# Stepwise substitutions in an antibody Fv against an acyl carrier protein

The target was an acyl carrier protein from Micromonospora.

Target sequence: MTDNTRWPPGFEALLRRYLTIDEGAELTPEMALAEHGLDSMATVSLLLDLESEYAVTIPDDRLMDFVTTDVGGLWKMLADAGATPSVARDGGGMSR

Starting Fv, with VH and VL each numbered sequentially: VH: QVQLQESGPGLVKPSETLSLTCTVSGYSITSGLGLNWIRQPFGKGLEWMGYISYSGRTNFNPSLKNRVTISRDTSKNQFSLKLSSVTAADTAVYYCARAEWFAELDYWGQGTTVTVSS VL: DIQMTQSPSSLSASVGDRVTITCRASQDGIPLVNWYQQKPGKAPKLLIYYNSNLQSGVPSRFSGSGSGTDYTFTISSLQPEDIATYFCQQAGRGRITFGGGTKLEIK

Predicted starting complex, target first:
């Protein structure tokens, strides 16, 4: 059974600040950001928060991919840019 | 093709509420781009006032405190600005504008002048 | 709130000159700046988005660059129709902030 999260928990908490997803509803990798509340003004704020949280820069030639992607694709873009779980959180969610 | 057009009274008395409407054609305001109000006092720079999202979420310039309200009427493809308790300092040209995915304002209305005077 | 300090506030240059306008953000870490041209009596017109991307239909003599707190807008060879006021704009932290503007005149 695969883990139902492909991303660290902080990523999901950050996304829920910008997306329109009912509390308690599962965040799935196939959810398109634009269909779940991401508007053009929220996109800039989300981009800034993600780049800051994970200390990465999304390349300019991938910016439209950022807008059109789904949750799983977004995490993959961050990971490809070098994202790791935030050091400000416990790094080992396995024991907790 | 995409067009935005401001409308509303050009003269507002001090302490009253300024109310403007932006009519949008060629673009549905329920599509994903944010809709903004910007103002420019005569001879001065641009001041962003706030936006409303396609889903109805709003964000406002904190320097305008609680004086700004932005709302929409999706059936008329319009969004509106209210600015309460106006003073002469609120005299300006008011623009509505559409923000593309990185907050670049690609379409603007022609602007409407609002004078606050007794 | 992020302030954008734009300089110079006014500039006079000759046709054919290279023109440079700068914006400095009060805080580090803004990832994008947009640039606008405004002619008298008209709404601003978008020229450059996300630091360096040229808006469709905008002549290639216009360009933008920068990162961190320092951003630059350049006209490589000034033309008579470029007389206007130019504004930078950032959109970090859920807000839009404009620079104070640079009035450009032909000498």
């Amino acid at each position: 059974m695969t883990d139902n999260t492909r991303w660290p928990p902080g990523f999901e908490a950050l996304l829920r600040r910008y997306l329109t997803i009912d509390e308690g509803a599962e965040l799935t990798p196939e959810m398109a950001l634009a269909e779940h509340g991401l508007d053009s003004m929220a996109t800039v704020s989300l981009l800034l928060d993600l780049e800051s949280e994970y200390a990465v820069t999304i390349p300019d030639d991938r910016l439209m991919d950022f807008v059109t992607t789904d949750v799983g694709g977004l995490w993959k873009m961050l990971a490809d840019a070098g994202a790791t779980p935030s050091v400000a959180r416990d790094g080992g969610g396995m024991s907790r | 093709q995409v067009q935005l057009q401001e409308s509303g009274p050009g003269l507002v008395k001090p302490s009253e509420t300024l109310s403007l409407t932006c009519t949008v054609s060629g673009y549905s305001i329920t599509s994903g781009l944010g809709l903004n109000w910007i103002r420019q006092p005569f001879g001065k720079g641009l001041e962003w006032m706030g936006y409303i999202s396609y889903s109805g979420r709003t964000n406002f310039n904190p320097s305008l405190k609680n004086r700004v309200t932005i709302s929409r009427d999706t059936s008329k493809n319009q969004f509106s600005l209210k600015l309460s308790s106006v003073t002469a300092a609120d005299t300006a040209v008011y623009y509505c504008a559409r923000a593309e995915w990185f907050a670049e304002l690609d379409y603007w209305g022609q602007g409407t002048t609002v004078t606050v005077s007794s | 709130d992020i302030q954008m300090t734009q300089s110079p506030s006014s500039l006079s240059a000759s046709v054919g000159d290279r023109v440079t306008i700068t914006c400095r953000a009060s805080q580090d870490g803004i990832p994008l700046v947009n640039w606008y041209q405004q002619k008298p009596g008209k709404a601003p017109k978008l020229l450059i988005y996300y630091n360096s991307n040229l808006q469709s239909g905008v002549p290639s003599r216009f360009s933008g660059s920068g990162s961190g707190t320092d951003y630059t807008f350049t006209i490589s060879s000034l033309q008579p129709e470029d007389i206007a006021t130019y504004f930078c704009q950032q959109a970090g932290r859920g807000r839009i902030t404009f620079g104070g503007g640079t009035k450009l005149e032909i000498k």

Every structure and binding outcome described here was computed by a model, and none was measured.

Step 1. With VL Pro31His, the binder was predicted to hold the target more firmly, and the variant became the parent sequence. In CDR-L1, the proline had rested against target Leu48, which the histidine only grazed, and VL Tyr50 lost its contact with target Leu47. These reduced contacts did not explain the gain.

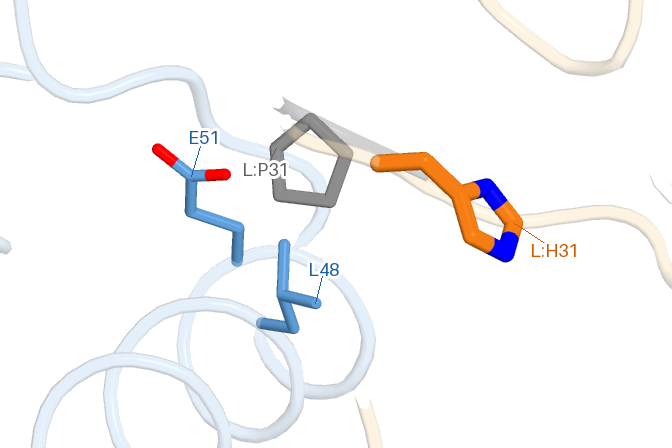
VL Pro31His, with the old side chain in gray, the new one in orange, and target Leu48 and Glu51 in blue. The close-ups each come from a single predicted structure, whose polar contacts are dashed; the text follows the consensus of the predictions, so the two can differ.

Step 2. VH Tyr54Ser, VL Tyr50Phe and VL Gly92Thr rendered the modelled binder about as sticky toward the target as before, so the parent sequence stood. In CDR-H2, serine gave up the tyrosine's hydrogen bond to the backbone of target Ala34 and most of its contact with Asp39. VL Phe50 still lay against target Leu63, while VL Thr92 settled against target Leu48, which glycine had only brushed. Losses and gains may have cancelled.

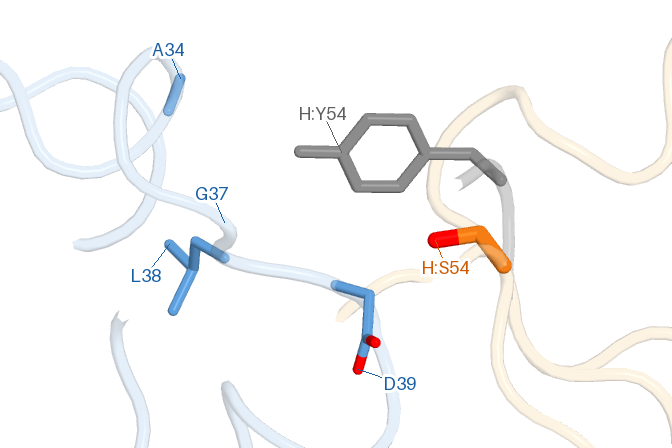
VH Tyr54Ser beside target Ala34, Gly37, Leu38 and Asp39.

Step 3. What VH Glu100Leu, VL Ser52Lys and VL Arg93Phe did to predicted binding was weaken it, and they were dropped. The first two positions made little or no target contact before or after. In CDR-L3, phenylalanine lost the arginine's salt bridge to target Asp49 and its backbone hydrogen bond to target Ser45, a plausible but untested cause.

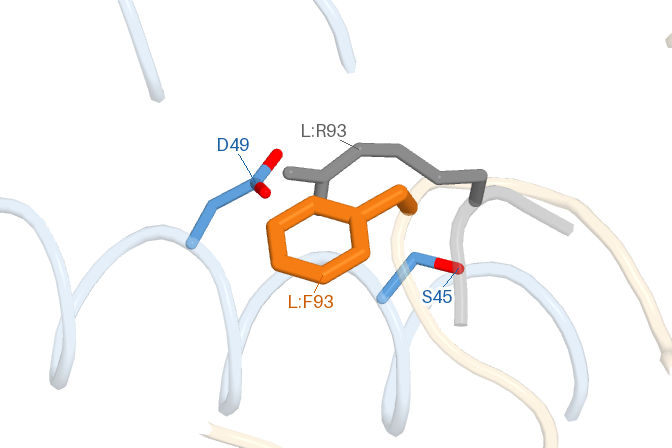
VL Arg93Phe beside target Ser45 and Asp49.

Step 4. With VH Tyr54Phe, the binder was predicted to hold the target less firmly, and the tyrosine stayed. Phenylalanine lacked a hydroxyl to bond with target Ala34, but serine had also lost that bond in step 2 without a net penalty. No reliable pose emerged to clarify the difference.

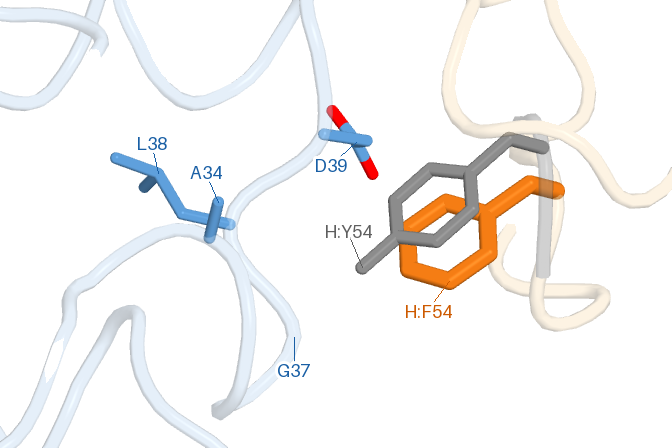
VH Tyr54Phe with target Ala34, Gly37, Leu38 and Asp39.

Step 5. VH Leu33Ile, VH Tyr51Lys and VL Gly92Tyr rendered the modelled binder far less sticky and were discarded. The variant could not be placed with confidence. In the parent sequence, VH Leu33 and VL Gly92 had only skimmed the target, whereas VH Tyr51 had packed against target Met41. A charge beside that nonpolar side chain may have been costly, though either accompanying substitution could have contributed.

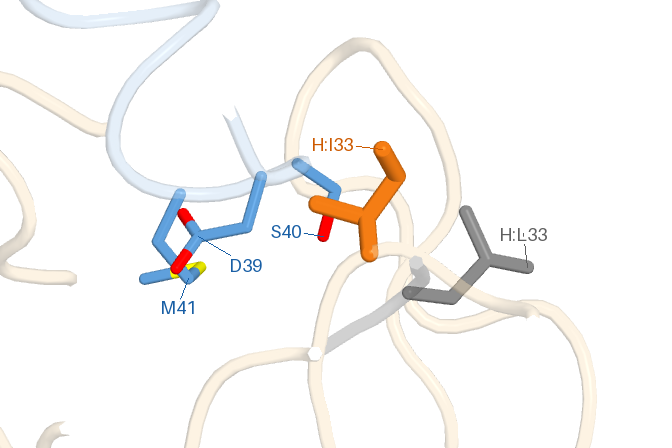
VH Leu33Ile, laid onto the parent's pose, near target Asp39, Ser40 and Met41.

Step 6. What VH Gly34Ala did to predicted binding was leave it essentially as it was, and the glycine stayed. This CDR-H1 position kept its backbone hydrogen bond to target Ser40 and gained contact with Met41. There was apparently room for a methyl group, but little reward.

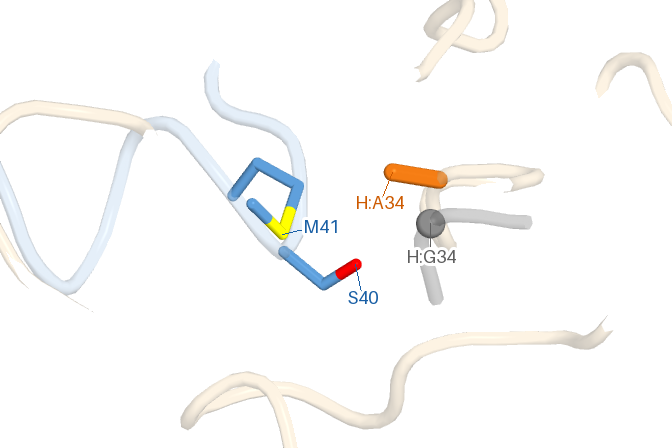
VH Gly34Ala beside target Ser40 and Met41.

Step 7. With VL Ile96Thr, the binder was predicted to hold the target far less firmly, and the parent sequence stood. The CDR-L3 isoleucine had pressed against target Met41, and the variant gave no dependable pose. Because the smaller, more polar threonine was the only substitution, the result suggested that Met41 needed a substantial hydrophobic partner here.

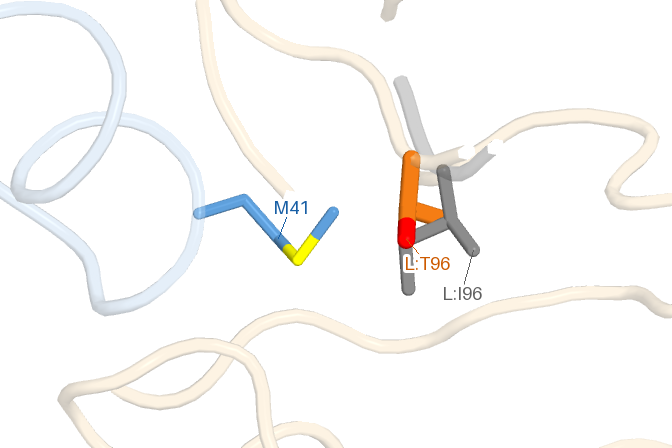
VL Ile96Thr with target Met41.

Step 8. VL Tyr50Phe and VL Gly94Tyr rendered the modelled binder stickier, and both entered the parent sequence. In CDR-L2, Phe50 preserved the contact with target Leu63. In CDR-L3, Tyr94 kept the glycine's backbone hydrogen bond to target Ser45 and added packing against target Tyr18, Met41, Ala42 and Ser45. Meanwhile VH Ser53, Tyr54 and Arg57 lost hydrogen bonds to target Asp39, Ala34 and Gly37, respectively. The surface covered by the new ring probably outweighed these losses, although neither substitution was tested alone.

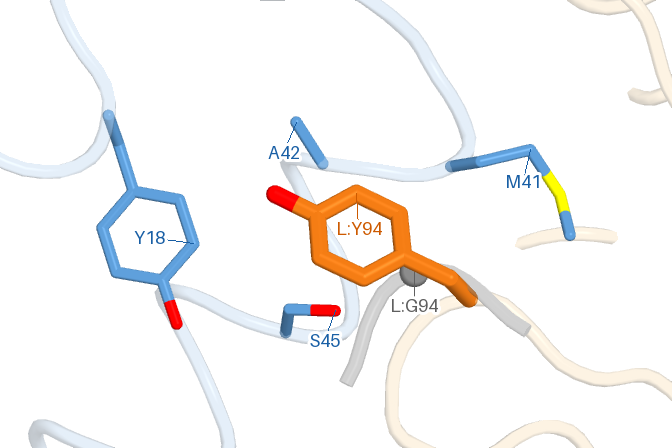
VL Gly94Tyr beside target Tyr18, Met41, Ala42 and Ser45.

Step 9. What VH Trp101Met, VH Phe102Leu and VL Arg95Leu did to predicted binding was strengthen it, and all were carried forward. In CDR-H3, Met101 traded the tryptophan's contacts with target Asp39 and Ser40 for Leu38 and Thr43, keeping Val67. VH Leu102 met the same largely nonpolar patch as phenylalanine had: target Thr43, Val44, Leu47, Leu63, Phe66 and Val67. VL position 95 still only grazed target Met41. Elsewhere, VL His31, Leu32 and Asn51 gained contacts with target Leu63, Val44 and Asp60, respectively, while VL Tyr94 lost its bond to target Ser45. Slimmer CDR-H3 side chains may have let VL settle closer.

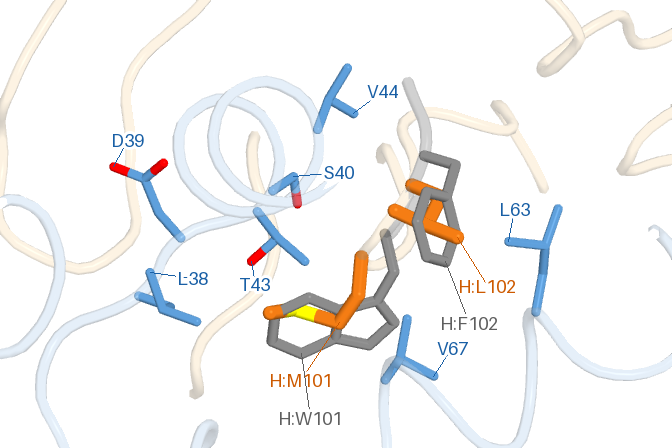
VH Trp101Met and Phe102Leu among target Leu38, Thr43, Val44, Leu63 and Val67.

Step 10. With VH Asn59Asp, VL Ile30Tyr and VL Arg93Tyr, the binder was predicted to hold the target more firmly, giving a new parent sequence. VH position 59 remained without steady contact, but VL Tyr30 reached target Leu48, which isoleucine had not. VL Tyr93 replaced the salt bridge to target Asp49 with hydrogen bonds to that residue's side chain and backbone, and lay across Ser45, Leu48 and Asp49. Unlike the phenylalanine of step 3, tyrosine offered both a ring and a polar group, which may have suited this mixed surface.

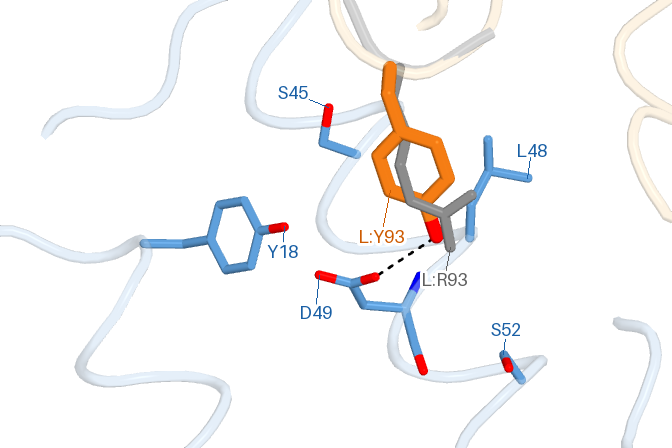
VL Arg93Tyr beside target Ser45, Leu48 and Asp49.

Step 11. VH Ser55Asn rendered the modelled binder neither appreciably more nor less sticky and was not kept. Neither residue at this CDR-H2 position touched the target steadily. VH Ser53 regained its hydrogen bond to target Asp39, without evident benefit.

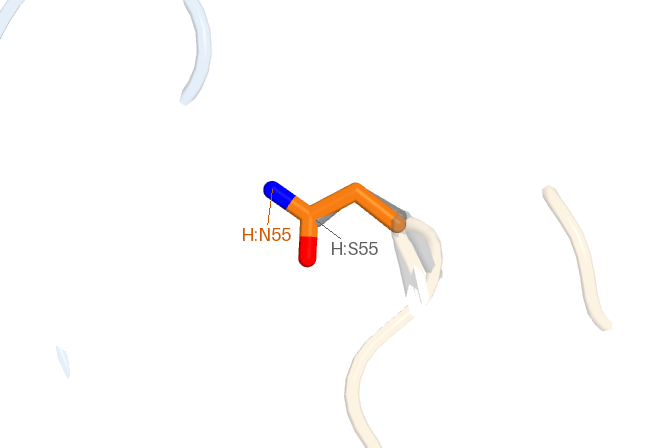
VH Ser55Asn, with no target residue near enough to draw.

Step 12. What VH Tyr54Phe did to predicted binding in this parent sequence was leave it about the same, and the tyrosine was retained. Phenylalanine lost a hydrogen bond to the backbone of target Gly37, kept the packing on Gly37 and Asp39, and added Leu38. The contrast with step 4 suggested that a substitution's cost depended on the surrounding interface.

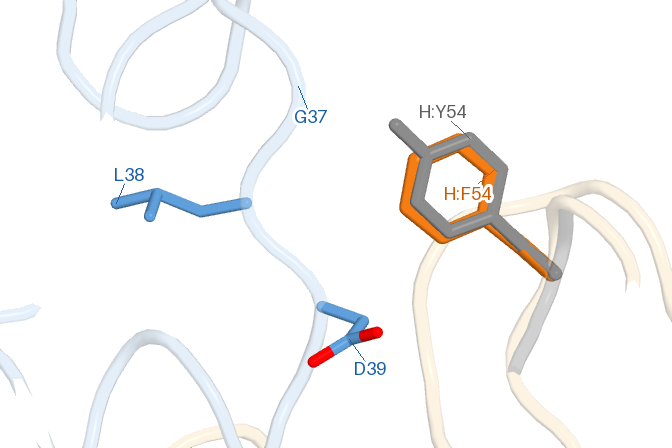
VH Tyr54Phe beside target Gly37, Leu38 and Asp39.

Step 13. With VH Gly32Val, VL Asn51Lys and VL Asn53Lys, the binder was predicted to hold the target far less firmly, and all were rejected. Both CDR-L2 asparagines had hydrogen-bonded to target Asp60. Despite their complementary charge, neither lysine formed a salt bridge: VL Lys51 lost steady contact and VL Lys53 merely leaned on the aspartate. VH Val32 touched the target as lightly as glycine had, but the backbones of VH Gly34, Ala99 and Glu100 lost their bonds to target Ser40. Either set of losses could have outweighed the new contacts of VL Phe50 with target Leu47 and VL Tyr93 with target Ser45.

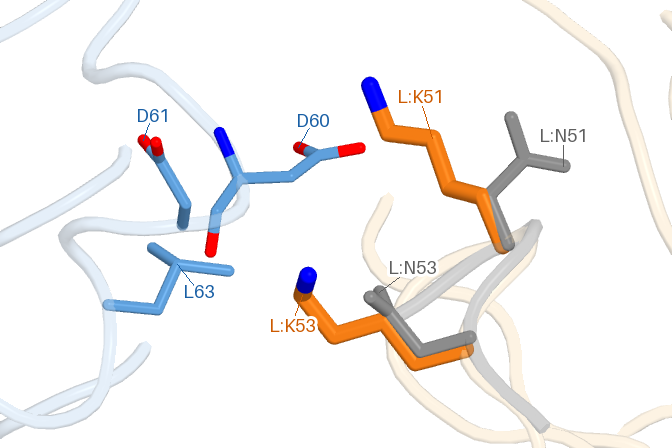
VL Asn51Lys and Asn53Lys near target Asp60, Asp61 and Leu63, with the parent laid onto the new pose.

Step 14. VH Tyr51Arg, VL Phe50Tyr and VL Tyr93Leu rendered the modelled binder far less sticky, and the parent sequence stood. No trustworthy pose was obtained. VH Tyr51 had bonded to target Asp39 and covered Met41, VL Phe50 had contacted target Leu63 and Met64, and VL Tyr93 had bonded to target Asp49, as a leucine side chain could not. A positive charge at VH position 51 again accompanied a large loss, though its share remained unknown.

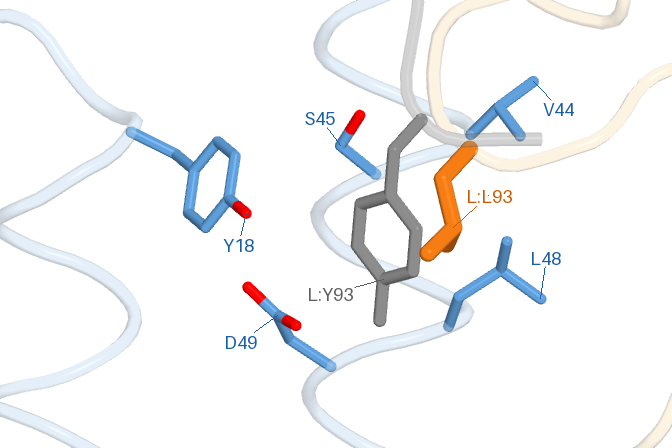
VL Tyr93Leu, laid onto the parent's pose, near target Ser45, Leu48 and Asp49.

Step 15. What VH Glu104Phe did to predicted binding was strengthen it, and it was kept. The CDR-H3 glutamate had scarcely reached target Met64, whereas phenylalanine packed against it, probably a better match for the nonpolar thioether. VH Tyr51 and Leu102 also gained hydrogen bonds to the backbone of target Ser40, while VH Glu100 lost its bond to that residue.

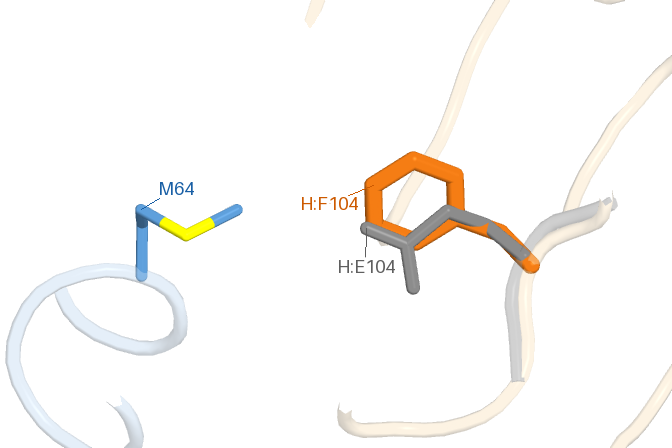
VH Glu104Phe beside target Met64.

The best design combined the substitutions of steps 1, 8, 9, 10 and 15. It had a confidently modelled interface and was predicted to bind far better than the starting Fv.

Final sequence: VH: QVQLQESGPGLVKPSETLSLTCTVSGYSITSGLGLNWIRQPFGKGLEWMGYISYSGRTDFNPSLKNRVTISRDTSKNQFSLKLSSVTAADTAVYYCARAEMLAFLDYWGQGTTVTVSS VL: DIQMTQSPSSLSASVGDRVTITCRASQDGYHLVNWYQQKPGKAPKLLIYFNSNLQSGVPSRFSGSGSGTDYTFTISSLQPEDIATYFCQQAGYYLITFGGGTKLEIK

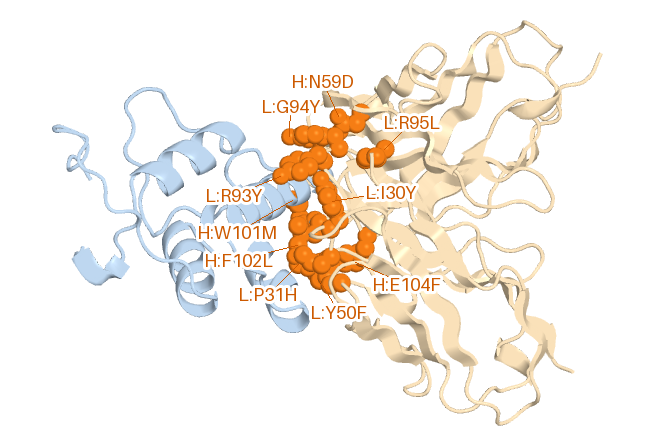
The final complex, with the target in pale blue, the binder in pale orange, and side chains that differ from the start as orange spheres.

Against this target, the predictions favored hydrophobic cover for the helical surface: VL Ile96 and VH Tyr51 on target Met41, VH Phe104 and VL Phe50 on target Met64, and aliphatic VH Met101 and Leu102 around target Thr43 and Val67. Of these, only VL Ile96 and VH Phe104 were supported by single substitutions. Tyrosines at VL positions 30, 93 and 94 suited the partly polar stretch from target Met41 to Asp49. Histidine was preferred to proline at VL position 31 and ultimately bonded to target Glu51.

The favored designs also held target Ser40 through VH backbone hydrogen bonds, target Asp39 through VH Tyr51 and Arg57, and target Asp60 through small, neutral, polar residues at VL positions 51 to 53. The predictions argued against threonine at VL position 96. Less certainly, because the substitutions came in groups, they disfavored positive charge at VH position 51, lysines facing target Asp60, valine at VH position 32, and purely nonpolar side chains at VL position 93.